# Fitting a nanobody to RnfH

The site on protein RnfH from Haemophilus influenzae mixes hydrophobic side chains with charged and polar ones. A binder has to shield the greasy groups from water without leaving buried polar groups short of partners. Here a nanobody faces that problem through successive variants, each built on and compared with the best design so far, called the reference. All structures and binding effects come from computation, not experiment.

Target sequence: MNQINIEIAYAFPERYYLKSFQVDEGITVQTAITQSGILSQFPEIDLSTNKIGIFSRPIKLTDVLKEGDRIEIYRPLLADPKEIRRKRAAEQAAAKDKEKGA

Starting nanobody: EVKLVESGGGLVQPGGSLRLSCAASGRTFRIYRMGWYRQTPGKQRDLVAGIFGDPLPHYGDSVKGRFTISRDNTKNTVYLQMNSLKPEDTAVYYCAAIAYSYGGGDFYEYWGQGTQVTVSS

Residues are numbered sequentially along each chain, not by an antibody scheme.

## The three CDR loops

The first variant changes Y to L at position 32 and R to A at 33 in CDR1, F to L at 52 in CDR2, and F to L at 107 in CDR3. The starting design has no reliable placement on the target, so the old contacts are unknown. By the model, the variant is more likely to bind, and it becomes the reference.

All three leucines touch target Y74. Binder L52 also reaches target A11 and E72, binder L107 meets target K51, and binder A33 rests on target S56. Smaller side chains may let the loops approach closely, though no single change can be credited.

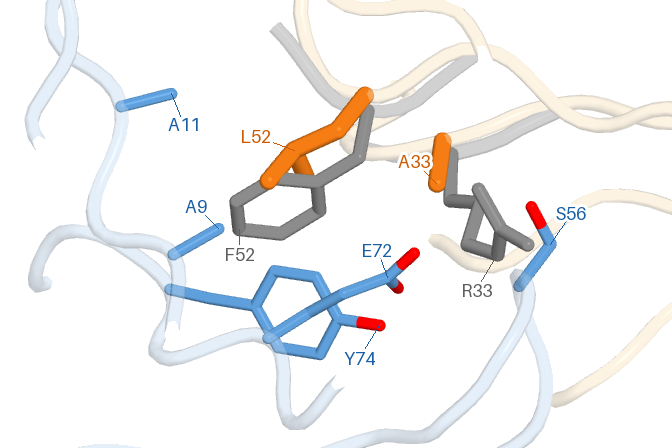
F to L at 52 and R to A at 33 near target S56, E72 and Y74, with the old binder overlaid on the new pose, old side chains gray, new ones orange and target residues blue. Throughout, dashed lines are the polar contacts of just the one model drawn; some don't hold up in repeat predictions, and the text doesn't count them.

Next come P to D at position 55 in CDR2, with I to V at 98 and G to D at 103 in CDR3. Binder P55 lies against target Y16, I98 covers target S56, R57, P58 and Y74, and G103 has no lasting contact. The set is predicted to be harmless but no help, so the reference stays.

Binder D55 only grazes target Y16, and V98 keeps just target S56. New hydrogen bonds from binder H58 and Y100 to the target backbone may offset the lost packing.

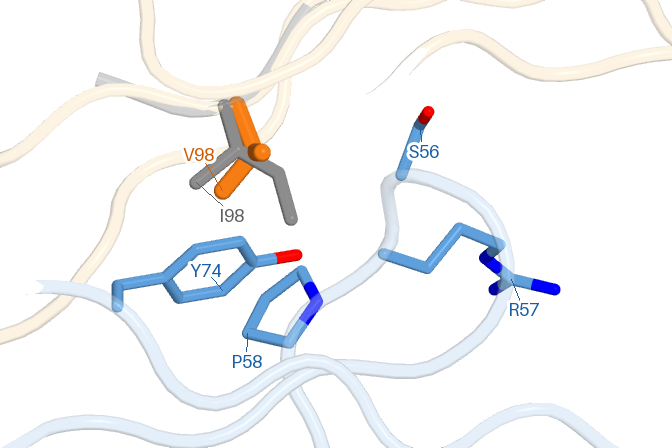
I to V at 98, with target S56, R57, P58 and Y74.

## Along CDR1

Binder F29 leans on target L77. Changing F to V at position 29 leaves the design about as likely to bind, by the model, and is not kept. The valine merely brushes target R75, but binder R30 now contacts target L77 and hydrogen-bonds to its backbone, perhaps making up for the ring.

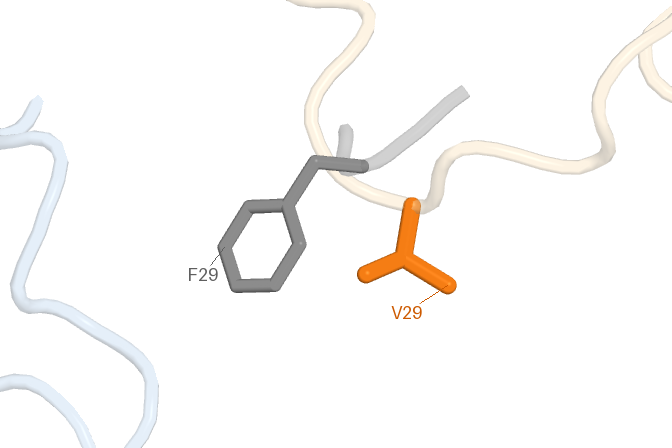
F to V at 29, with the old binder overlaid on the new pose.

Another variant changes M to H at position 34, whose backbone hydrogen-bonds to target S56. The predicted effect is neutral, and the reference stands. The bond survives, presumably because it does not need a particular side chain, although binder Y100 and W111 lose some packing.

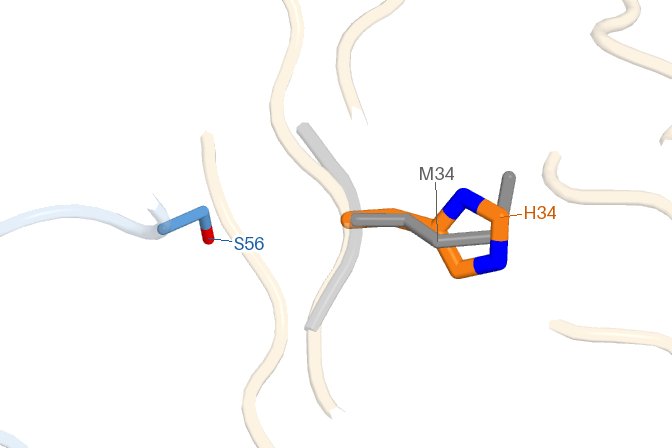
M to H at 34, with target S56.

## Around target Y16 and F55

P to D at position 55 now comes alone, replacing the proline that sits against target Y16. The change is predicted to be helpful and enters the reference.

The aspartate stays against Y16 and adds a hydrogen bond, which a proline side chain cannot make. The binder also shifts, bringing its R30 and Y100 onto target P13 and moving R30 away from the like-charged target R75. Both the bond and the repositioning may contribute. The earlier neutral result suggests that the accompanying changes masked this benefit.

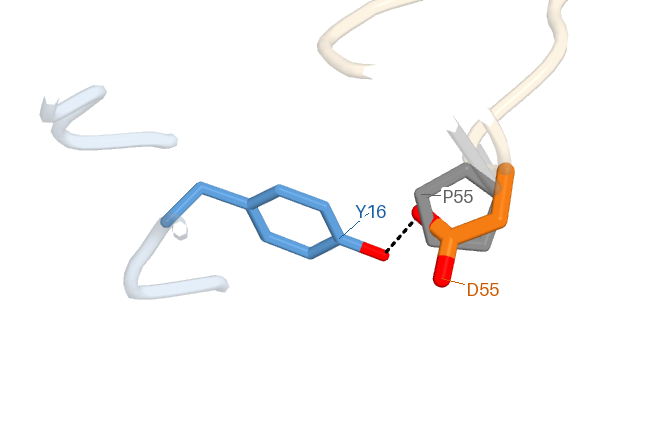
P to D at 55 beside target Y16, with the old binder overlaid on the new pose.

In CDR3, a variant combines I to V at position 98, D to S at 106 and E to D at 109. Binder I98 touches target Y74, E109 touches target P58, and D106 has no regular partner. The result is slightly more likely to bind, by the model, and all three changes carry forward.

Binder V98 now meets target K51, F55, S56 and Y74, while S106 remains free. Binder D109 forms a salt bridge with target K51 and a hydrogen bond with target S56, and framework Y37 settles against target F55. Shorter side chains may seat this face better, but their separate effects are unknown.

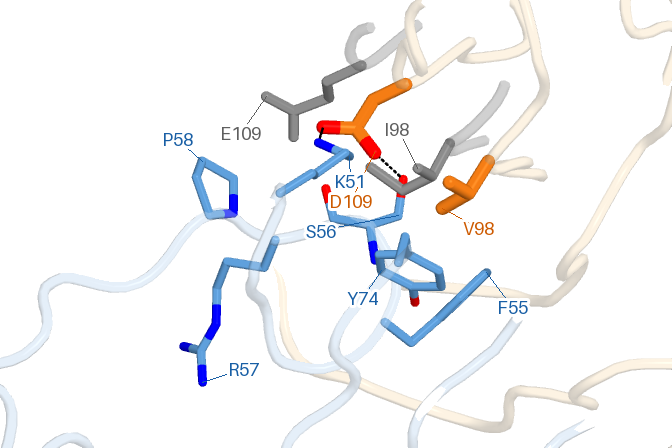
I to V at 98 and E to D at 109, with target K51, F55, S56 and Y74.

In CDR2, G to V at position 50 puts a branched side chain where glycine only skims target F55. This is predicted to be harmful, so glycine stays.

The valine does pack against F55, but binder Y37 loses its hydrogen bond to that residue's backbone. Binder L32 and L52 also let go of target A11 and Y16, respectively. The added bulk seems to gain a local contact at the expense of the surrounding fit.

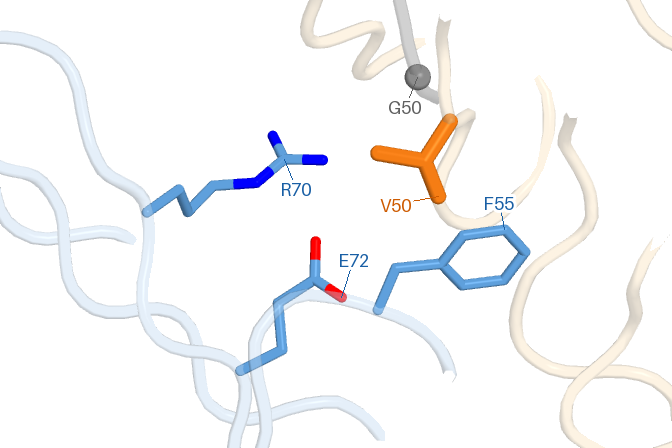
G to V at 50, with target F55, R70 and E72.

## Facing the target's strands and adjoining loops

One variant changes A to L at position 33, D to Y at 55 and Y to M at 100. Binder A33 touches target F55, and D55 hydrogen-bonds to target Y16. Binder Y100 lies among target P13, P76 and L77 and bonds to the backbone of target R75. By the model, this design is far less likely to bind, and it is dropped.

No dependable pose remains to inspect. Crowding at 33 and lost hydrogen bonds are plausible causes, but they cannot be separated.

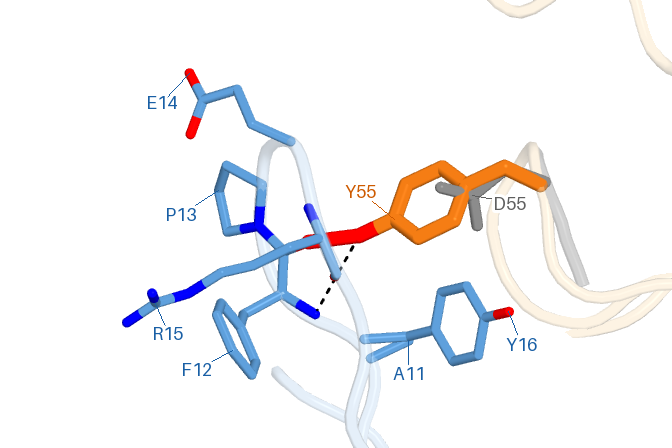
D to Y at 55 near target A11 through Y16, with the old binder overlaid on the new pose.

Another combines L to W at position 32, M to F at 34 and D to W at 55. Binder L32 nestles against target A11, F12 and Y74, M34 grazes target F55, and D55 holds target Y16. The combination is predicted to be very harmful and is discarded. The model cannot place this binder reliably, possibly because the large rings overfill spaces suited to smaller residues.

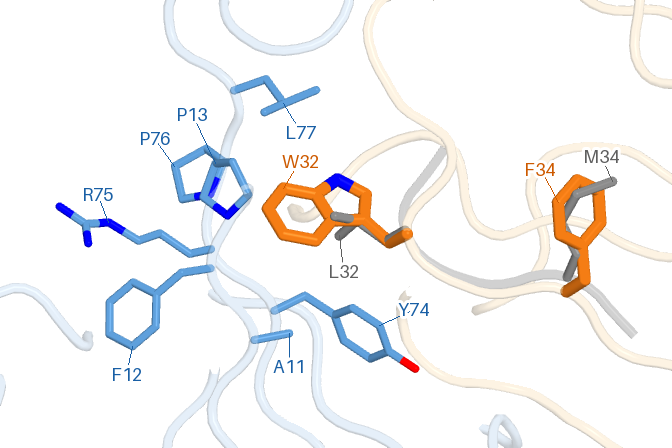
L to W at 32 and M to F at 34 near target A11, F12 and Y74, with the old binder overlaid on the new pose.

The following variant changes G to V at position 50, L to W at 56, P to Q at 57 and G to M at 105. Binder G50 skims target F55, and L56 covers target Y16, L18 and R70. The backbones of binder L56 and P57 bond to target R70, and that of G105 to the backbone of target L77. Binding is much less likely, by the model, and the reference holds.

Again the placement is uncertain. Valine at 50 is unfavorable alone, and the other changes may compound the misfit.

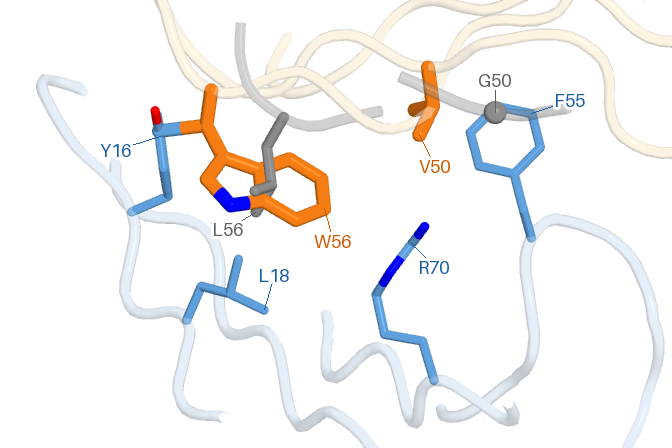
L to W at 56 and G to V at 50, with target Y16, L18, F55 and R70.

## The rim of the interface

Next are R to S at position 30, P to T at 57 and D to N at 109. Binder R30 lightly touches target P13 and E14, P57 has its backbone bond to target R70, and D109 engages target K51 and S56. Together the changes are predicted to be harmless, without gain, and are not adopted.

Binder T57 keeps the backbone bond, S30 grazes target L77, and N109 trades the salt bridge for packing against target R57 and P58. The pose shifts, and new CDR1 contacts with target P81 and I84 may balance the losses.

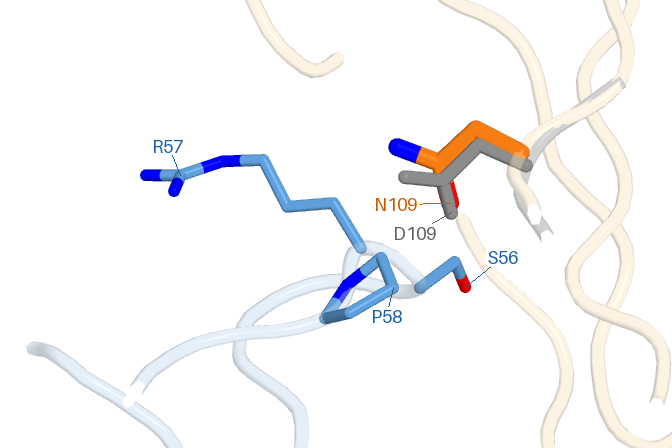
D to N at 109 near target S56, R57 and P58, with the old binder overlaid on the new pose.

G to S at position 104 alters a CDR3 residue with no persistent contact. It is predicted to be slightly helpful and joins the reference. The serine only just reaches target L77 and A79, so the contacts do not explain the gain.

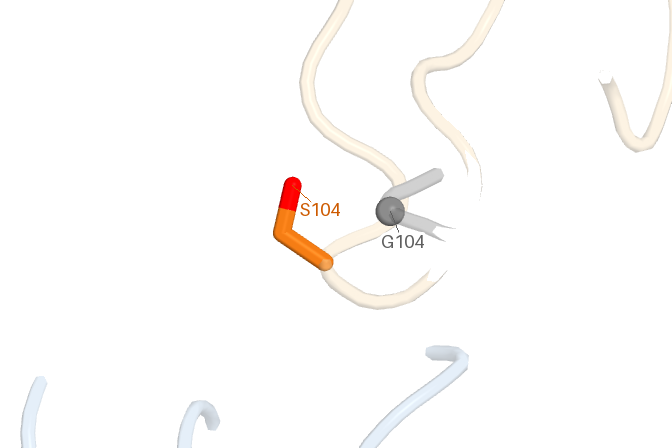
G to S at position 104 of the binder.

A further variant changes R to K at position 30, P to W at 57 and S to Q at 104. Binder R30 rests on target P13, P57 bonds to target R70, and S104 brushes target L77 and A79. The model finds binding about equally likely, leaving the reference in place.

Binder K30 adds a salt bridge with target E14, W57 retains the backbone bond, and Q104 finds no steady partner. Losing the bond from binder Y37 to the backbone of target I54 may cancel any benefit.

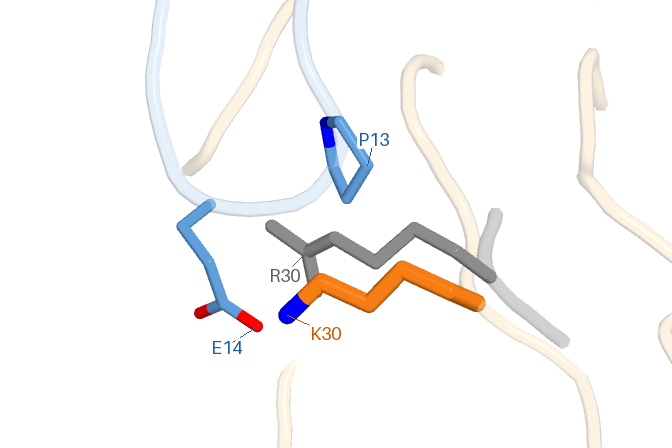
R to K at 30, with target P13 and E14.

P to T at position 57 returns, now with S to D at 101 and Y to V at 108. Binder P57 bonds through its backbone to target R70, while neither CDR3 residue has a stable contact. This variant is more likely to bind, by the model, and becomes the reference.

Binder T57 preserves the bond, D101 hardly reaches target L77, and V108 stays free. The gain may instead come from a shift that brings binder T28 onto target A90 and pairs binder R30 with target E83, despite the like charge of target R86 nearby. No single change is isolated as the cause.

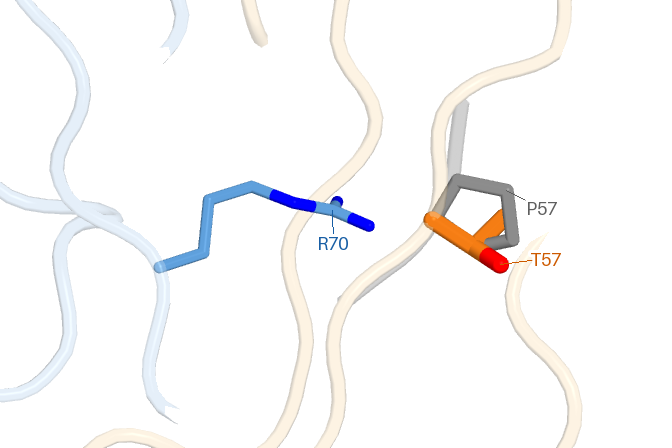
P to T at 57 beside target R70, with the old binder overlaid on the new pose.

## What RnfH wants from a binder

This last reference is the best overall. By the model it is far more likely to bind than the start, although confidence in its interface is only moderate.

Final sequence: EVKLVESGGGLVQPGGSLRLSCAASGRTFRILAMGWYRQTPGKQRDLVAGILGDDLTHYGDSVKGRFTISRDNTKNTVYLQMNSLKPEDTAVYYCAAVAYDYGSGSLVDYWGQGTQVTVSS

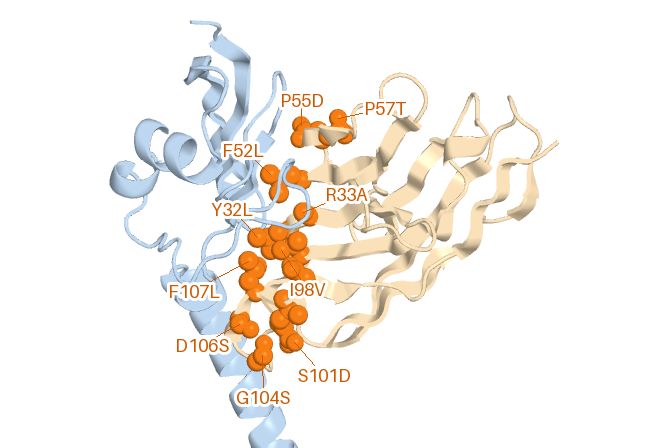
The final complex, with the target pale blue, the binder pale orange and side chains that differ from the start as orange spheres.

The predictions favor modest hydrophobic side chains at the center. Binder L32, A33, L52, V98 and L107 gather around target Y74, while framework Y37, L47 and W111 help cover target I54 and F55. Binder Y100 and Y102 combine aromatic packing against target L77 with hydrogen bonds nearby.

Around that center they favor polar partners: aspartate at 55 for target Y16, a positive residue at 30 near target E14 and E83, and binder D61 opposite target R57. Of these, only the aspartate at 55 is tested alone. Position 57 engages target R70 through its backbone and accepts several side chains.

The predictions favor glycine over valine at 50, and argue against combinations that enlarge positions 32, 33, 55 or 56 or replace binder Y100, though the individual culprits remain unresolved. Extra packing seems worthwhile here only when the neighboring contacts survive it.